An antibody against an acyl-ACP:UDP-N-acetylglucosamine O-acyltransferase

The surface covered by this antibody is a patch of neighbouring loops on acyl-ACP:UDP-N-acetylglucosamine O-acyltransferase from Enterobacteriaceae. Nothing was tested at the bench, so every structure and every effect on binding is a model's prediction.

The target, possibly one domain of the enzyme: MTKVGSDNLLMINAHVAHDCTVGNRCILANNATLAGHVSVDDFAIIGGMTAVHQFCIIGAHVMVGGCSGVAQDVPPVCDCAG

The starting heavy and light variable domains: VH: QVQLVQSGAEVKKPGSSVKVSCKASGGTISNYLISWVRQAPGQGLEWMGGIIKAFVVENYAQKFQGRVTITADESTSTAYMELSSLRSEDTAVYYCARQRIRGGYITEDVVWGQGTMVTVSS VL: QSVLTQPPSVSGAPGQRVTISCTGGNSLSDGYDYLHWYQQLPGAAPKLLIYGGNKRASGVPDRFSGSQSGTSASLAITGLQADDEADYYCQSFIYSFLRAFFGGGTQLTVL

Co-folded model of the target and the binder:
Amino acid sequence: MTKVGSDNLLMINAHVAHDCTVGNRCILANNATLAGHVSVDDFAIIGGMTAVHQFCIIGAHVMVGGCSGVAQDVPPVCDCAG
Amino acid sequence: QVQLVQSGAEVKKPGSSVKVSCKASGGTISNYLISWVRQAPGQGLEWMGGIIKAFVVENYAQKFQGRVTITADESTSTAYMELSSLRSEDTAVYYCARQRIRGGYITEDVVWGQGTMVTVSS
Amino acid sequence: QSVLTQPPSVSGAPGQRVTISCTGGNSLSDGYDYLHWYQQLPGAAPKLLIYGGNKRASGVPDRFSGSQSGTSASLAITGLQADDEADYYCQSFIYSFLRAFFGGGTQLTVL
Repeated sequence: MTKVGSDNLLMINAHVAHDCTVGNRCILANNATLAGHVSVDDFAIIGGMTAVHQFCIIGAHVMVGGCSGVAQDVPPVCDCAG
Repeated sequence: QVQLVQSGAEVKKPGSSVKVSCKASGGTISNYLISWVRQAPGQGLEWMGGIIKAFVVENYAQKFQGRVTITADESTSTAYMELSSLRSEDTAVYYCARQRIRGGYITEDVVWGQGTMVTVSS
Repeated sequence: QSVLTQPPSVSGAPGQRVTISCTGGNSLSDGYDYLHWYQQLPGAAPKLLIYGGNKRASGVPDRFSGSQSGTSASLAITGLQADDEADYYCQSFIYSFLRAFFGGGTQLTVL
């Protein structure tokens, strides 16, 4: 079951596959694609044209550049101002 | 340190378009939010839109959707704002600003361009 | 669309304290958007004073302070000086990272 939180921006053709979890205040930019069983924690940005491999966990506040391929978990980033 | 240098003043006729440039000198624009903000004479600041080139992300204020296009060229460290179908109400100073965004909000790392006067008159 | 409301003008004598309010920020499921403050001197580009609701930008004197409670914020200026005469804007940076709104601005006059 896919669950998508609140206050997210899902831009044109962003795709969230089955059994994903997307937190709050995330950005999935144009054509960003999450494969199955992907977790994206709060405040993360998935850049445009970026694909996230199945079962990956994208930690909170992570900013993934555009036109990327994510094949491993990305640990969370500090949420301090700045 | 980094400076944002904008293109010169322009005088335009109604119905035409204007394209303002914003070049980062001594720094980069790729991982930053580049915002465009305008200010009509005697009026307040009005956010128009922004781009983060490295993340292939852009968004615009609803008022300008369909008339404004913001782009960036990483190789020249230059951002552009193009406003079409100009009207006299578009007469304003147009600013660019480079901002670092972290954790969902603006940090103190903010630099403004000097502004570009665009006058729309027949 | 967010509408940030500021008083159009405030005034104070040298040495006094003034406050400028900003209301109408965004409430979110897990908090609220931070409000930021800019100073604009005549003929100049805006300058960041306060970011993240209450943090002073580098080089800003501590007589400038910001506070935020929920979707409302206040800029306080103590020890007013003639050089503080300027326009002041609050700004929300909307939770989507690329959407911002400015308040209508407040003209501060030092009498």

Numbering runs sequentially along each chain. Antibody residues are marked heavy or light, and all others are the target's. Each candidate was built on, and compared with, the best design so far, called the reference.

The first candidate was heavy F55Q, in CDR-H2. The starting antibody had no reliable placement on the target, so the phenylalanine had no known partners. Against the reference, the variant was predicted to bind more weakly. It too lacked a placement, leaving no contacts to explain the result.

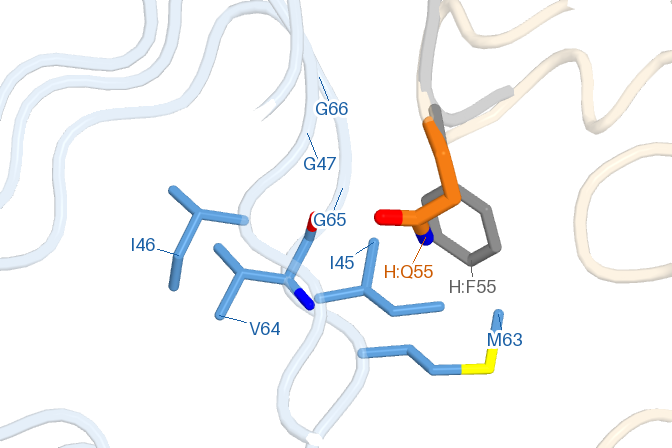
Heavy F55Q with target I45, G47 and M63 to G66; close-ups show the old side chain in gray, the new in orange and the target in blue. Only one of the repeated predictions is pictured each time, with dashes for its possible hydrogen bonds; the text counts only contacts that most of the models share.

Light D33L replaced a CDR-L1 aspartate, also without known partners. Carrying it, the modelled complex appeared less stable. Exchanging charge for a greasy side chain left the pose unresolved.

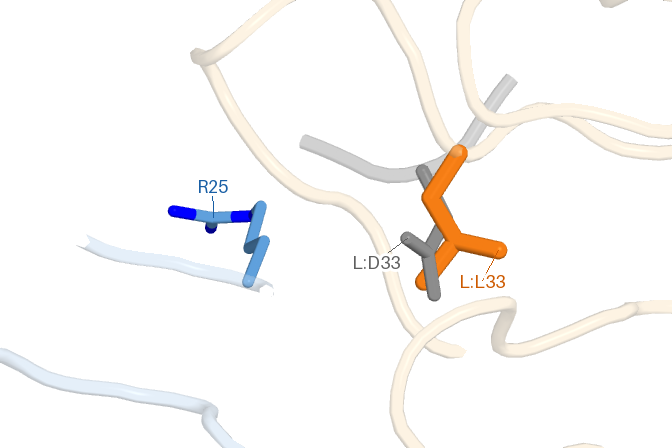
Light D33L with target R25.

Heavy V56Q/Y105V with light S96V altered three loops, none yet reliably placed. The model indicated impaired binding. Again no pose emerged, and no single swap could be blamed.

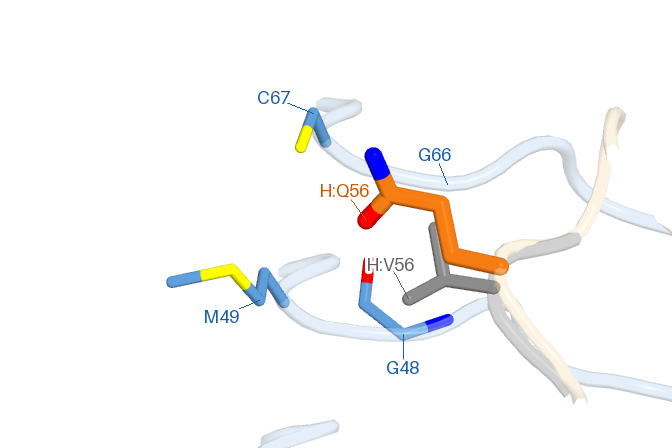
Heavy V56Q with target G48, M49, G66 and C67.

Light D33T/Y95F/S96W changed residues in CDR-L1 and CDR-L3 that had no assignable contacts. The predicted interface was better, and this became the reference. The antibody now sat in a definite position: light F95 lay against I27, F43 and I45, light W96 against D7, R25 and F43, and light T33 made no lasting contact. Aromatic rings covering a hydrophobic patch plausibly anchored it, although the swaps were not tested separately.

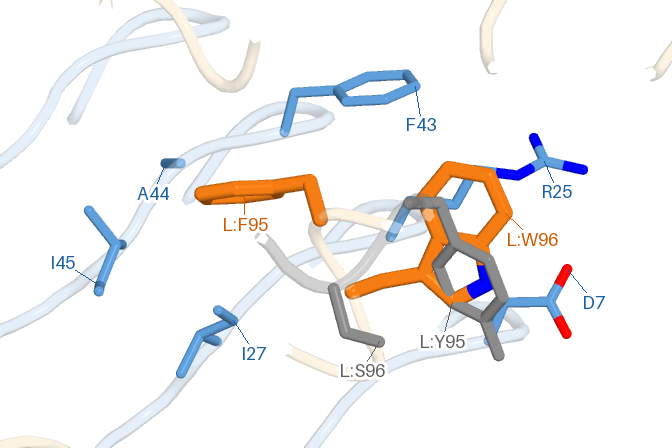
Light Y95F/S96W with target D7, R25, I27, F43 and I45, the old binder laid onto the new pose.

Heavy R102K replaced a CDR-H3 arginine that grazed C80 and G82. This candidate was predicted to bind about as strongly as the reference, which stayed. Lysine kept the charge and brushed C80, so probably little had changed.

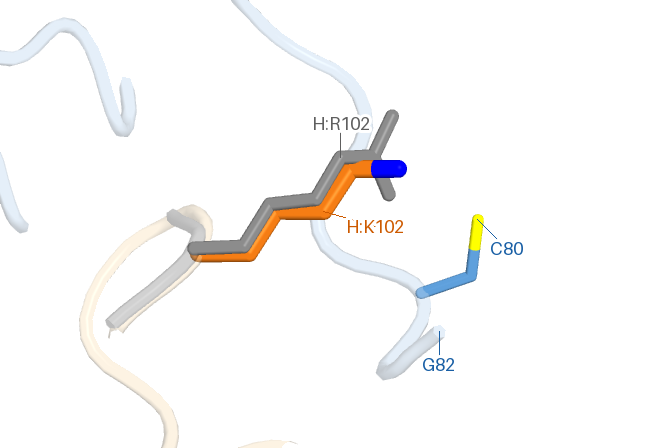
Heavy R102K with target C80 and G82.

Light Y51V replaced a framework tyrosine resting on G82. With it in the sequence, expected affinity was essentially unchanged, and the reference stood. Valine hardly reached G82, and light K55 lost a hydrogen bond to the A81 backbone, suggesting that these contacts contributed little.

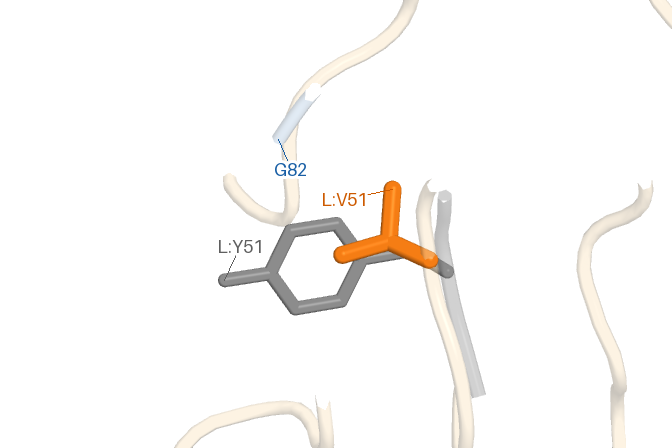
Light Y51V with target G82.

Heavy F55Q came up again. The phenylalanine now lay against I45, M63, V64 and G65, with a main-chain hydrogen bond to G48. Against the reference, the variant was predicted to bind more tightly, and it was kept. Glutamine retained that bond and touched I45, G47 and M63. A slimmer, polar side chain may suit this backbone-rich spot, though the contacts alone did not show why. The same swap had hurt earlier, so its value apparently depended on the light-chain swaps that established the pose.

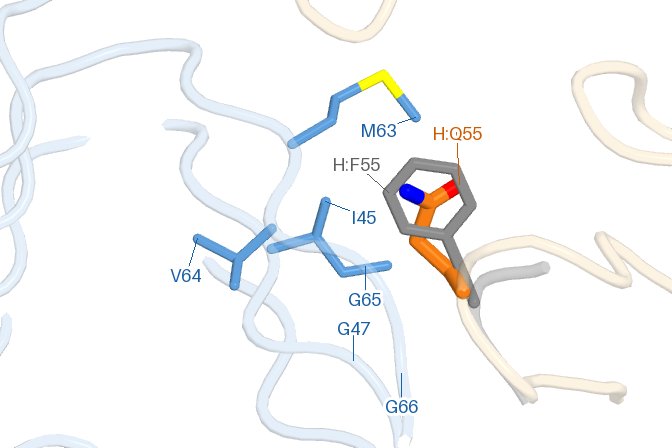
Heavy F55Q with target I45, G47 and M63 to G66.

Heavy V56H/R100L/V110N replaced a valine nestled against G48 and G66, plus two CDR-H3 residues without persistent target contacts. The modelled complex appeared far less stable. The pose was lost, and this candidate alone could not show which swap was responsible.

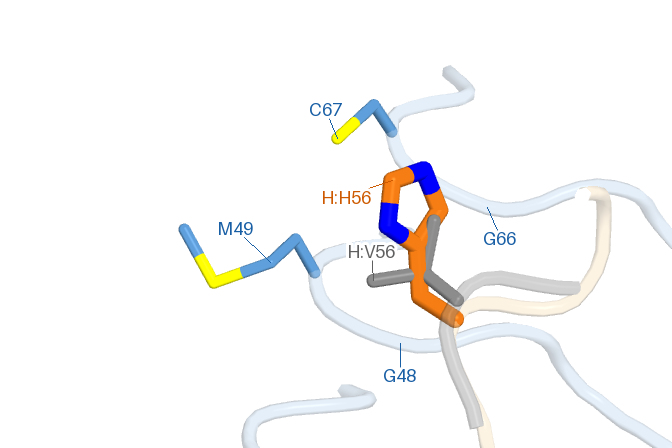
Heavy V56H with target G48, M49, G66 and C67.

Heavy Q55Y with light Y32G/W96S changed three contacting residues. Heavy Q55 touched I45, G47, G48 and M63, while both light-chain rings met R25 and F43, and light W96 also reached D7. The model indicated severely impaired binding. No dependable placement remained. Stripping the rings from around F43 was a likely cause, though the new tyrosine may have contributed.

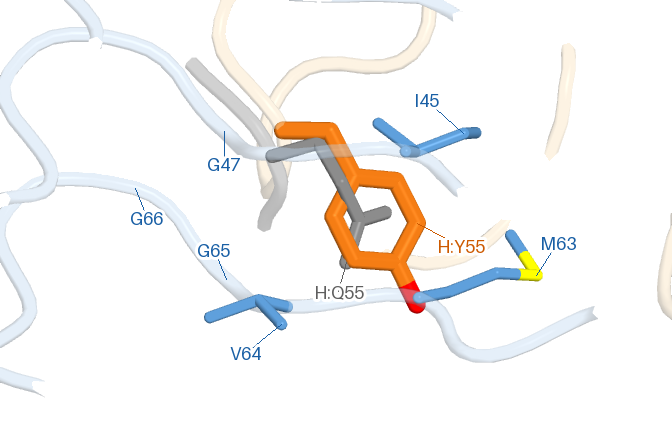
Heavy Q55Y with target I45, G47 and M63 to G66.

Heavy V56H was then tried alone, replacing the valine against G48 and G66. The predicted interface was far worse. This swap was enough to lose the pose. Glycines let a partner approach the backbone closely, and a compact valine probably fitted where a larger, polar ring could not.

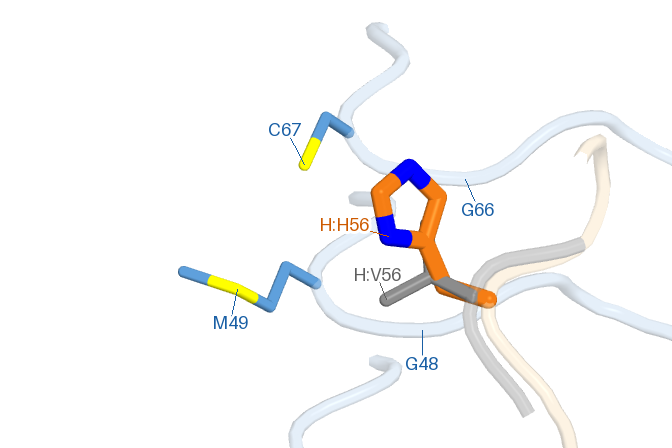
Heavy V56H with target G48, M49, G66 and C67.

Heavy V56N/G104F with light F95V replaced that same valine, a glycine without stable contacts, and the ring covering I27, F43 and I45. This candidate was predicted to bind far more weakly. The model could no longer place it. Polarity at heavy 56, added bulk at heavy 104 and the missing ring were all possible causes.

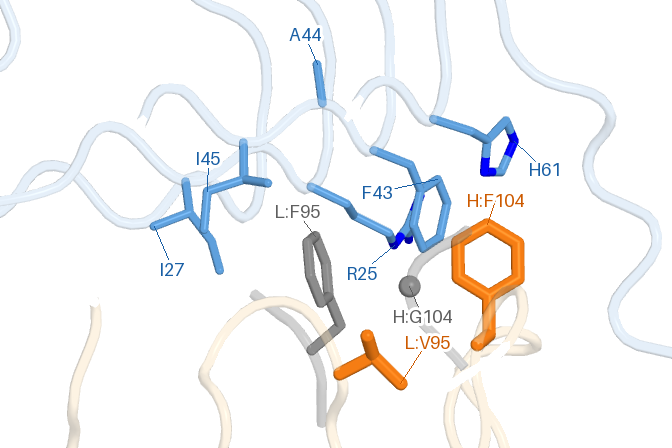
Light F95V and heavy G104F with target I27, F43, I45 and H61, the variant laid onto the earlier design's pose.

Heavy G104Q gave a side chain to that CDR-H3 glycine, which had no regular partner. With it in place, expected affinity was lower. Glutamine reached F43, but heavy I101 left M63 and the heavy G103 backbone lost its hydrogen bond to H61. The loop apparently shifted, giving up more than it gained.

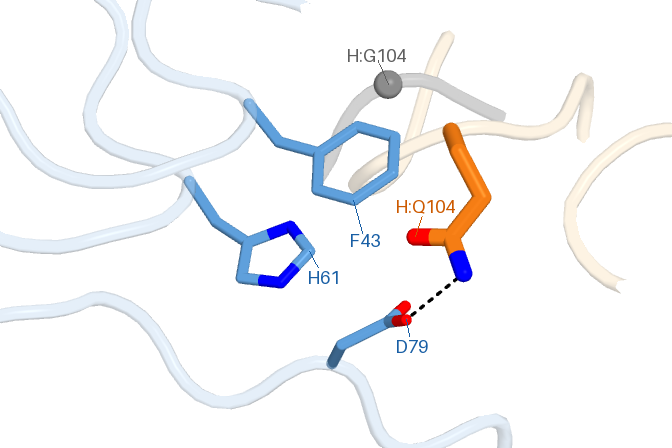
Heavy G104Q with target F43, H61 and D79.

Heavy G103S/Y105V with light F95W replaced the glycine bonded to H61, a tyrosine touching A81, and the ring on I27, F43 and I45. Variant and reference were predicted to bind about equally, so the reference stayed. Light W95 kept those partners and added hydrogen bonds to the R25 and F43 backbone. Heavy S103 leaned on H61 without the old bond, heavy V105 found no regular partner, and heavy I101 left M63. Gains and losses may have cancelled.

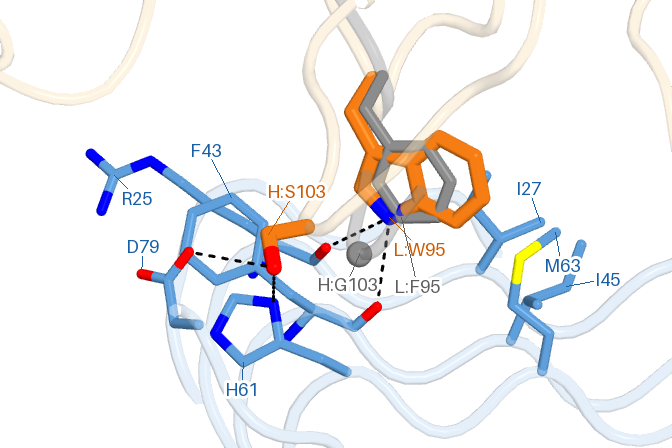
Light F95W and heavy G103S with target R25, I27, F43, I45 and H61.

Light Y32N replaced the tyrosine lying against R25 and F43. Carrying it, the modelled complex appeared less stable. Asparagine touched only F43, and heavy Y105 lost contact with A81. A broad ring probably spanned both target side chains as a short amide could not.

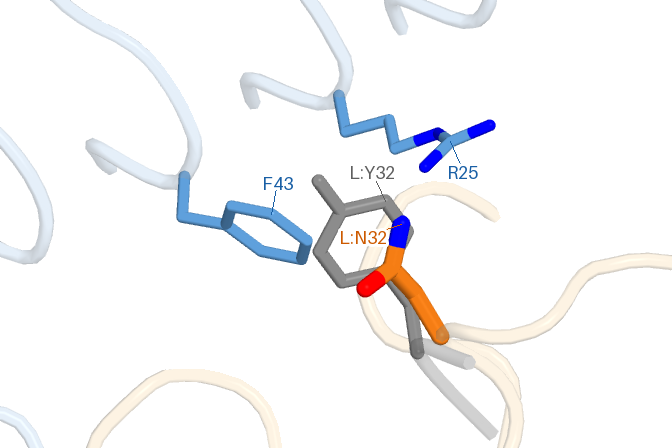
Light Y32N with target R25 and F43.

Heavy G103M/G104Q with light I94V replaced the glycine bonded to H61 and two residues without lasting contacts. The model indicated improved binding, making this the reference. Heavy M103 lay against H61, V77 and C78, heavy Q104 touched F43 and hydrogen-bonded to H61, and light V94 stayed uninvolved. Heavy R102 gained a hydrogen bond to the C78 backbone, and heavy Q55 gained one to the M63 backbone and touched V64. Heavy I101 left M63, and heavy Y105 left A81. Since heavy G104Q alone had hurt, its companions evidently mattered, perhaps because methionine supplied packing that supported the altered loop.

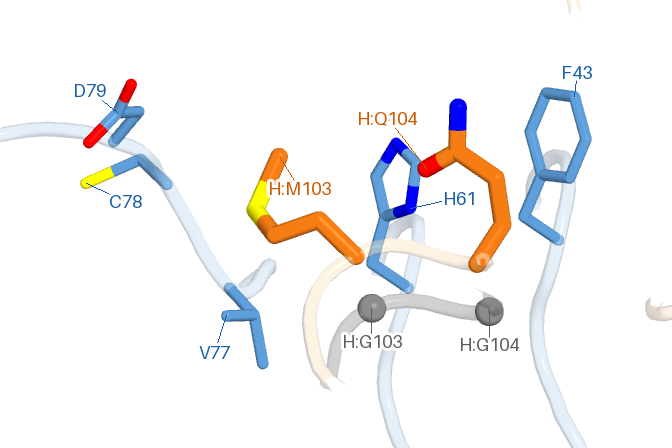
Heavy G103M/G104Q with target F43, H61, V77, C78 and D79.

Light F97R replaced a CDR-L3 phenylalanine that only skimmed L9. The predicted interface was better, and the swap was kept. Arginine formed a hydrogen bond to the D7 backbone. A long polar side chain likely suited this edge more than a largely unused ring.

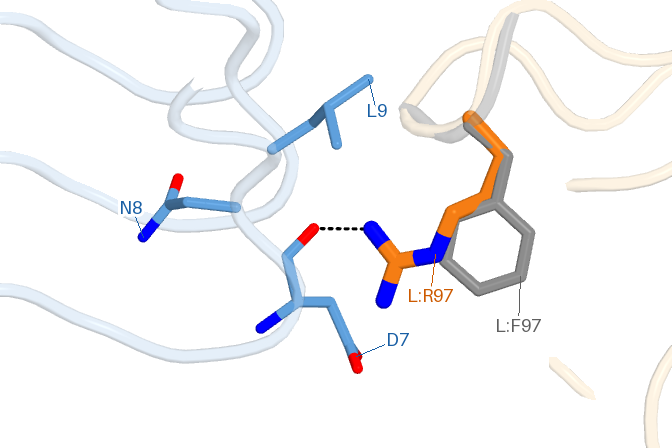
Light F97R with target D7, N8 and L9.

That candidate was the best overall, with a confidently modelled interface and far better predicted binding than the start. It carried heavy F55Q/G103M/G104Q and light D33T/I94V/Y95F/S96W/F97R.

Its sequence: VH: QVQLVQSGAEVKKPGSSVKVSCKASGGTISNYLISWVRQAPGQGLEWMGGIIKAQVVENYAQKFQGRVTITADESTSTAYMELSSLRSEDTAVYYCARQRIRMQYITEDVVWGQGTMVTVSS VL: QSVLTQPPSVSGAPGQRVTISCTGGNSLSDGYTYLHWYQQLPGAAPKLLIYGGNKRASGVPDRFSGSQSGTSASLAITGLQADDEADYYCQSFVFWRLRAFFGGGTQLTVL

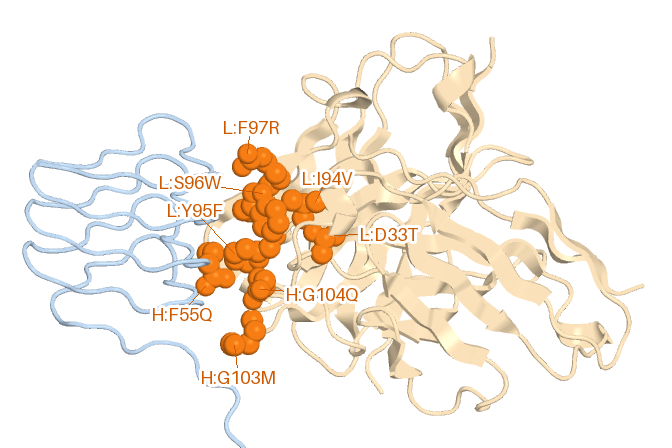
The whole final complex, with the target pale blue, the binder pale orange and side chains that differ from the start as orange spheres.

On this target, the predictions favored aromatic rings at light 32, 95 and 96, gathered around F43 and reaching R25 and I45. Beside the target's glycines they favored glutamine at heavy 55, once the pose was established, and a compact valine at heavy 56, with the main chains of heavy A54 and Q55 bonding to G66 and G48. Around H61, they favored methionine at heavy 103 together with glutamine at heavy 104. Arginine at light 97 reached the D7 backbone, and heavy R102 ended up in a salt bridge with D79, although lysine had served equally well earlier. The changes to avoid were shrinking the light-chain rings, putting histidine or probably other polar residues at heavy 56, and introducing heavy Q104 on its own.